# Editing an antibody Fv against ribosomal protein mL49

The binder covered an acidic patch on large ribosomal subunit protein mL49 from *Choanephora cucurbitarum*, formed by two loops and the helices beside them. All structures and effects described here were computed, and none was measured.

Target: MLRHIAQSTFQSTKRFYSTPAYTISRTTNKGLPVYSEYKNGNTRLLTIIRRIQGDSNALAKDLVNDFPEAVVQVKPTTKHVVIKGNHVNEIKEWLISKGF

Starting Fv: VH: EVQLQESGPGLAKPSQTLSLTCSVTGSSISLQKWNWIRKFPGNKLEYMGYISYSGDTYYNPSLKSQISITRDTSKNHYYLQLNSVTTEDTATYYCARHSMKRAILDVWGTGTTVTVSS VL: DIVLTQSPASLPVSLGQRATISCRASKSLSLNGKNLLHWYQQKPGQPPKPLIYLASKLQSGVPARFSGSGSGTDFTLNIHPVEEEDAATYYCQHTVELPRTFGGGTKLEIK

Residues are numbered sequentially along each chain, not by an antibody scheme. Binder residues carry VH or VL, and unlabelled residues belong to the target. Each variant was compared with the parent sequence, the best design up to that point.

## VH Asp56→Gln and VL Asn32→Asp

VH Asp56 grazed Tyr38, Leu45 and Asn86, while VL Asn32 lay against Val64 and hydrogen-bonded to the backbone of Pro68 and Ala70. The variant was inferior by the score and had no reliable pose. Aspartate lacks the amide's hydrogen-bond donor, a possible cost beside backbone carbonyls.

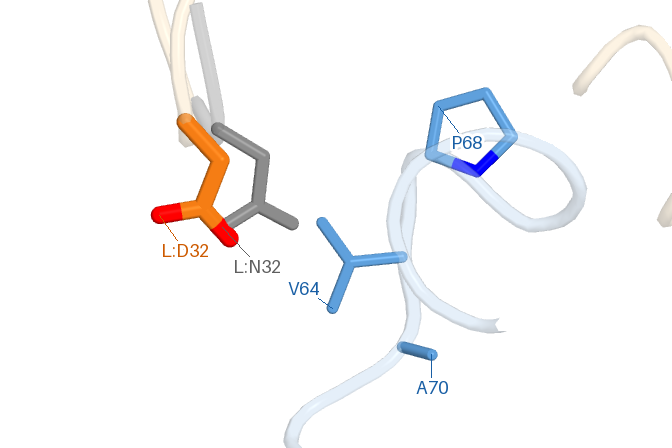
VL Asn32→Asp near Val64, Pro68 and Ala70, with the old side chain gray, the new one orange and target residues blue. Only one of the repeated predictions is pictured each time, with dashes for its possible hydrogen bonds; the text goes by what most predictions agree on, which may be fewer bonds.

## VH Ser54→Gln and VH Ser99→Lys

VH Ser54 hydrogen-bonded to Asn86, and VH Ser99 brushed Glu69. Together the edits were predicted to diminish binding. The model could not place the variant confidently, though the longer side chains may have crowded the interface.

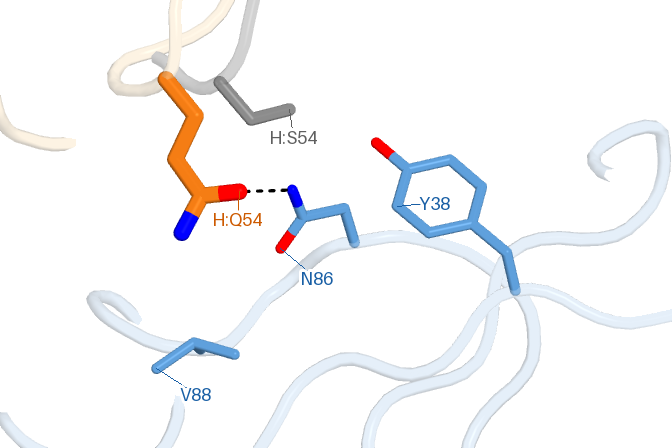
VH Ser54→Gln with Tyr38, Asn86 and Val88.

## VH Ser52→Arg and VH Tyr53→Asn

VH Ser52 had no lasting contact. VH Tyr53 rested on Asn86, His87, Asn89 and Glu90, and hydrogen-bonded to Asn86 and the nearby backbone.

This variant was superior by the score and became the parent sequence. VH Arg52 hydrogen-bonded to His87 and the Asn86 backbone, whereas VH Asn53 only skimmed the helix. VL Thr95 gained contact with Glu69, while VH Ser30 and VH Ser54 lost hydrogen bonds and VH Met100 left His87. The long, cationic arginine probably took over the tyrosine's hold on this loop.

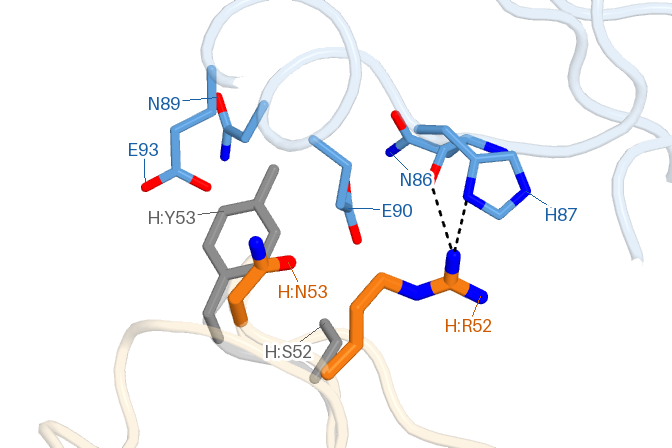
VH Ser52→Arg and VH Tyr53→Asn overlaid beside Asn86, His87, Asn89, Glu90 and Glu93.

## VH Leu31→Tyr, VL Asn32→Glu and VL Leu36→Arg

VH Leu31 just reached Glu93, VL Asn32 met Val64 and the Ala70 backbone, and VL Leu36 covered Pro68 and Glu69. By the model, the variant was far less likely to bind. No dependable pose emerged. Both VL edits put long, charged groups into close-fitting sites, a plausible but unisolated cause.

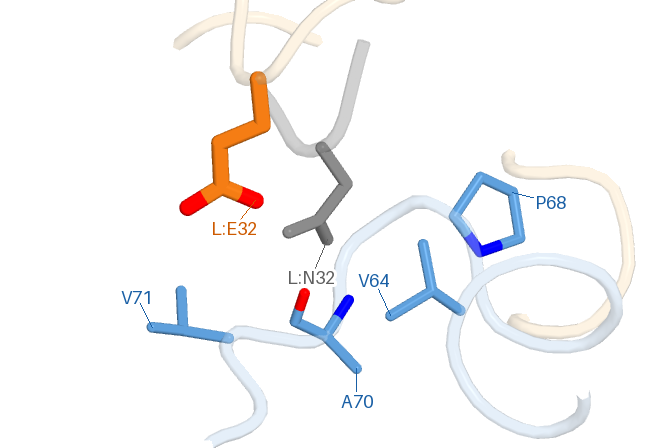
VL Asn32→Glu among Val64, Pro68, Ala70 and Val71.

## VH Lys101→Asp, VL Leu36→Val and VL Arg100→Phe

VH Lys101 lay at the edge of Asp66 and Pro68, VL Leu36 pressed on Pro68 and Glu69, and VL Arg100 formed a salt bridge with Glu69. Predicted binding diminished sharply, and the pose became uncertain. Removing two positive charges and adding a negative one probably suited this acidic loop poorly.

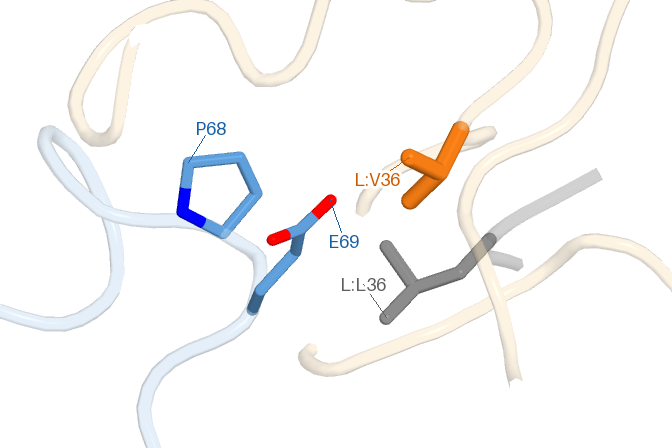
VL Leu36→Val beside Pro68 and Glu69.

## VH Ser30→Pro and VH Leu31→Tyr

VH Ser30 made no steady contact, and VH Leu31 touched Glu93 only lightly. The pair was predicted to boost binding and was carried forward. VH Tyr31 spread over Asn89, Glu90 and Glu93, while VH Pro30 stayed clear of the target. The ring may have added useful surface, or proline may have stiffened the loop. The tyrosine's return also pointed to the VL edits as the trouble in the earlier variant that contained it.

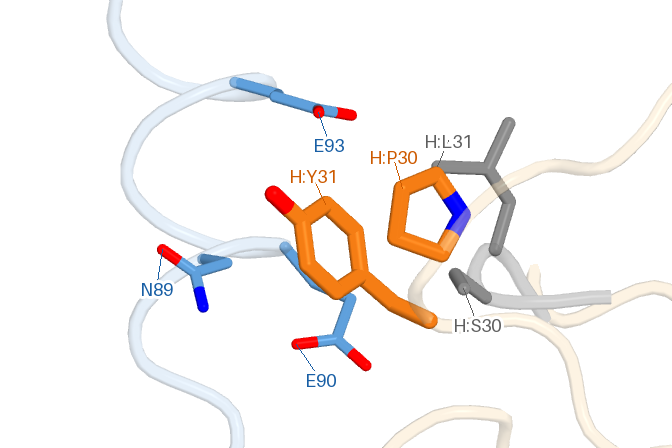
VH Ser30→Pro and VH Leu31→Tyr overlaid near Asn89, Glu90 and Glu93.

## VH Lys101→Tyr and VL Leu31→Val

VH Lys101 skirted Asp66 and Pro68, and VL Leu31 leaned on Glu69. The result was far inferior by the score, with no trustworthy pose. Losing a positive charge near Asp66 or shortening the cover over Glu69 could each have contributed.

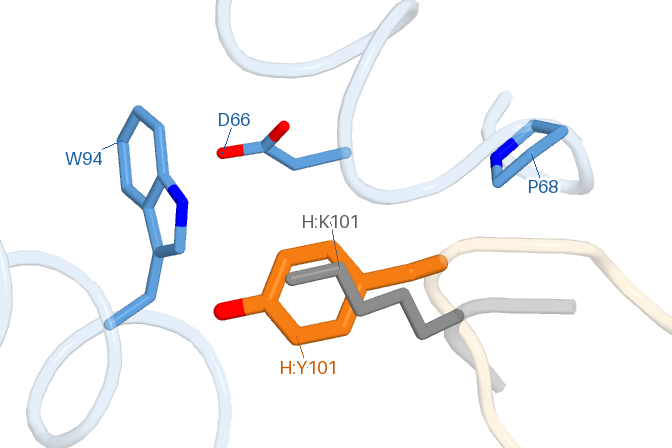
VH Lys101→Tyr with Asp66, Pro68 and Trp94.

## VH Tyr31→Phe and VL Leu36→Gln

VH Tyr31 lay across Asn89, Glu90 and Glu93, and VL Leu36 across Pro68 and Glu69. The model judged the variant less likely to bind. VH Phe31 kept the tyrosine's contacts, whereas VL Gln36 traded packing for a hydrogen bond to the Pro68 backbone. That bond perhaps failed to repay the lost nonpolar contact.

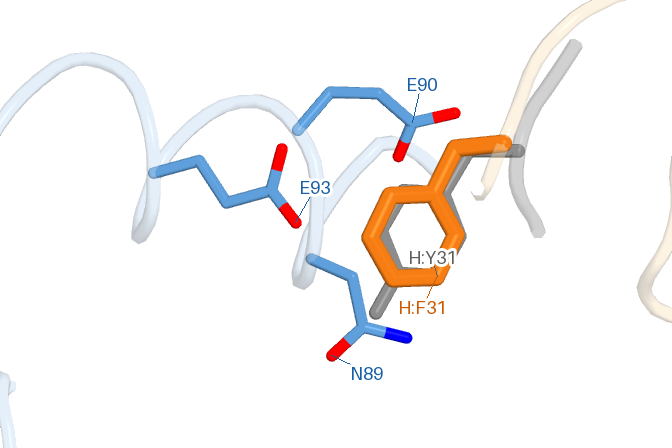
VH Tyr31→Phe against Asn89, Glu90 and Glu93.

## VL Leu36→Tyr and VL Leu54→Gln

Both leucines rested on Pro68, and VL Leu36 also on Glu69. Replacing them was predicted to diminish binding greatly and left the pose unresolved. The proline ring offers a nonpolar face, which leucine probably fitted better than a bulky phenol or a polar amide.

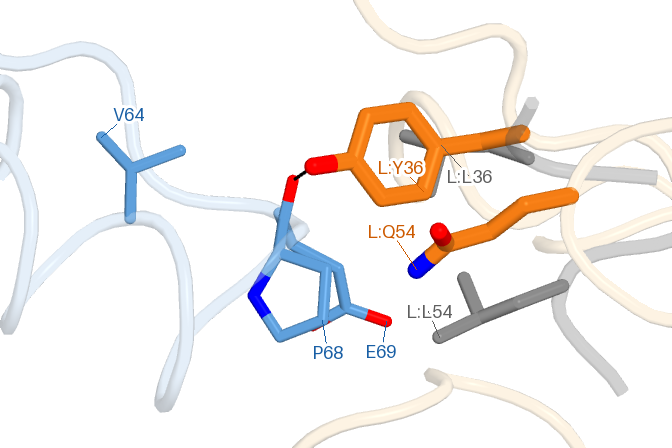
VL Leu36→Tyr and VL Leu54→Gln around Val64, Pro68 and Glu69.

## VH Arg52→Asp and VL Thr95→Asn

In the parent sequence, VH Arg52 bonded to the Asn86 backbone and formed a salt bridge with Glu90, while VL Thr95 grazed Glu69. The variant was much less likely to bind, by the model, which found no convincing placement. Reversing the charge facing Glu90 was the likelier cause.

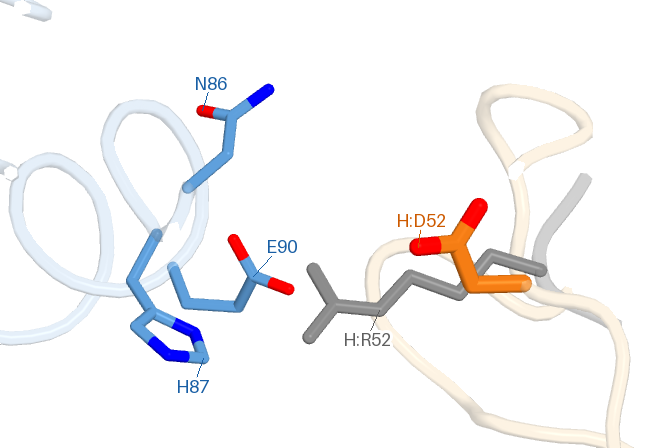
VH Arg52→Asp overlaid near Asn86, His87 and Glu90.

## VH Asp56→Val, VH His98→Lys and VH Ser99→Asp

VH Asp56 now had no persistent contact, VH His98 hydrogen-bonded to Glu69, and VH Ser99 brushed the same residue. The score rated this variant superior, making it the parent sequence.

VH Lys98 formed a salt bridge with Glu69, VH Val56 grazed Asn86, and VH Asp99 made no steady contact. Elsewhere, VH Tyr31 reached Phe67, VH Ser54 met Asn89 and hydrogen-bonded to Glu90, and VL Leu54 left Pro68. Lysine is more reliably charged than histidine, which may have helped, although no variant isolated that edit.

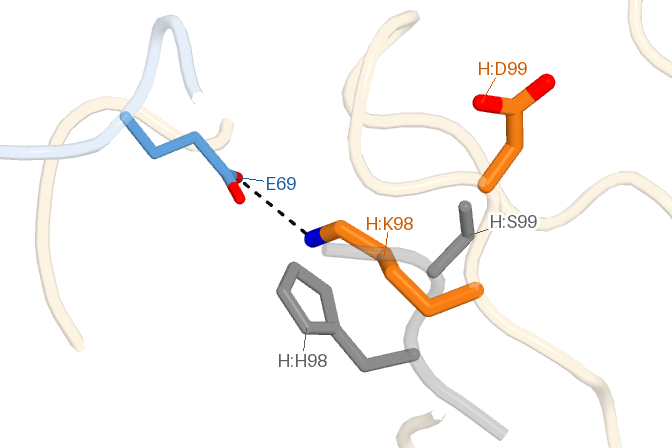
VH His98→Lys and VH Ser99→Asp beside Glu69.

## VH Pro30→Lys, VH Tyr31→Trp and VL Leu31→Thr

By this stage VH Pro30 sat on Glu93, VH Tyr31 on Phe67 and Glu90, and VL Leu31 on Glu69. The edits were predicted to diminish binding severely. VH Lys30 and VL Thr31 held no steady contacts, and VH Trp31 merely skimmed Glu93. VH Ser54 also left Asn89, and VL Asn32 lost its bond to Pro68. Packing appeared to have loosened on both chains.

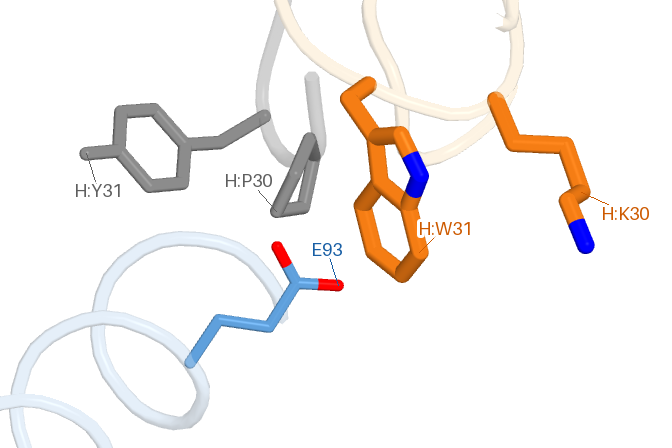
VH Pro30→Lys and VH Tyr31→Trp overlaid near Glu93.

## VH Tyr31→Leu and VL Lys34→Phe

VH Tyr31 contacted Phe67 and Glu90, and VL Lys34 lay against Pro68. By the model, the variant was more likely to bind, and both edits were kept. The restored VH Leu31 settled on Glu93, so an aromatic ring was not essential there. VL Phe34 remained on Pro68. Aromatic rings stack well on proline, but the contacts alone did not explain the gain.

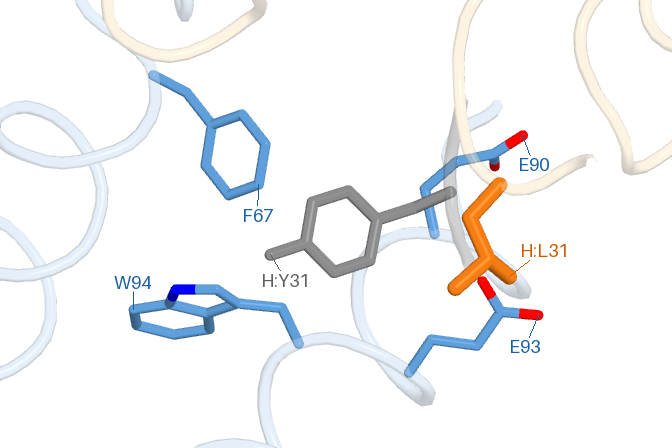
VH Tyr31→Leu with Phe67, Glu90, Glu93 and Trp94.

## VH Lys33→Tyr and VL Thr95→Ser

VH Lys33 touched Glu69 lightly, whereas VL Thr95 now packed against it and hydrogen-bonded to it. The score was essentially unchanged, and the parent sequence stayed. VH Tyr33 grazed His87, and VL Ser95 preserved the threonine's interactions, suggesting that the methyl group was dispensable.

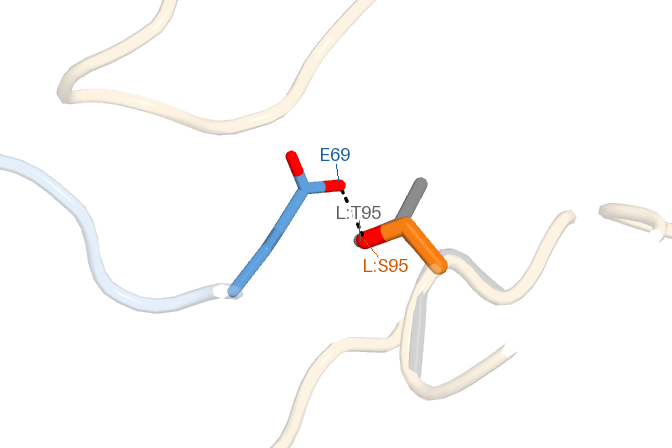
VL Thr95→Ser next to Glu69.

## VL Asn32→Trp and VL Arg100→Thr

VL Asn32 touched Val64 and bonded to the backbone of Pro68 and Ala70, while VL Arg100 paired with Glu69. The variant proved far inferior by the score and could not be docked with confidence. Tryptophan was probably too large for the amide's niche, and threonine could not supply a salt bridge.

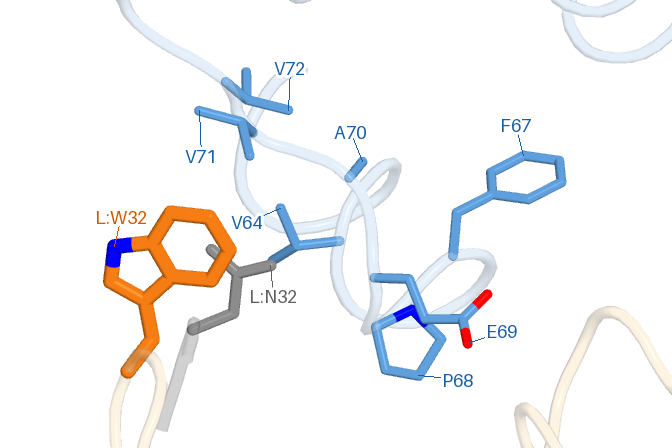
VL Asn32→Trp overlaid near Val64 and the stretch from Phe67 to Val72.

## The resulting design

The best design was the variant that introduced VH Tyr31→Leu and VL Lys34→Phe. Relative to the start, it carried VH Pro30, Arg52, Asn53, Val56, Lys98 and Asp99, together with VL Phe34. It was far superior by the score, although its predicted interface was only moderately confident.

Final Fv: VH: EVQLQESGPGLAKPSQTLSLTCSVTGSSIPLQKWNWIRKFPGNKLEYMGYIRNSGVTYYNPSLKSQISITRDTSKNHYYLQLNSVTTEDTATYYCARKDMKRAILDVWGTGTTVTVSS VL: DIVLTQSPASLPVSLGQRATISCRASKSLSLNGFNLLHWYQQKPGQPPKPLIYLASKLQSGVPARFSGSGSGTDFTLNIHPVEEEDAATYYCQHTVELPRTFGGGTKLEIK

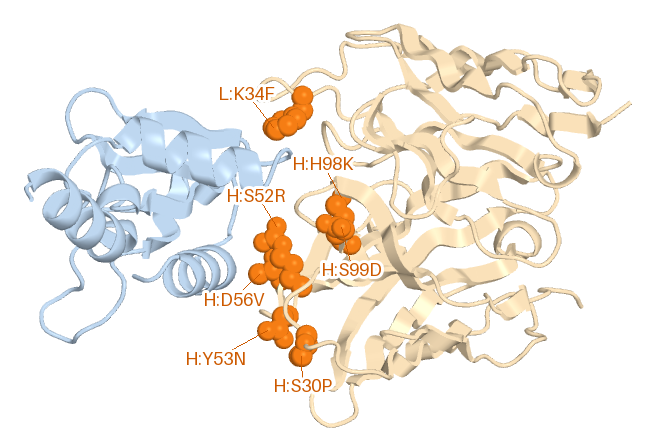
The final complex, with the target pale blue, the binder pale orange and side chains that differ from the start as orange spheres.

## What the target favored

The predictions favored positive charges facing the target's acids: VH Lys98 and VL Arg100 at Glu69, VH Lys101 at Asp66, and VH Arg52 at Glu90, where it also bonded to Asn86 and His87. Small hydroxyl side chains added hydrogen bonds, from VH Ser54 to Glu90 and from threonine or serine at VL position 95 to Glu69.

They also favored nonpolar cover, with VL Leu31, VL Leu36, VL Phe34 and VH Ala103 around Pro68 and Glu69, and VH Met100 on Phe67. VH position 31 accepted leucine or tyrosine against the helix bearing Glu93. At VL position 32, a compact amide suited the exposed backbone of Pro68 and Ala70.

Every variant that replaced VL Asn32, VL Leu31, VL Leu36, VL Arg100, VH Arg52 or VH Lys101 fared worse, though always alongside other edits. The predictions therefore argued against removing those positive charges, placing acids at these contacts, or changing the size or polarity of the side chains that enclosed the Pro68 loop at VL positions 31, 32 and 36.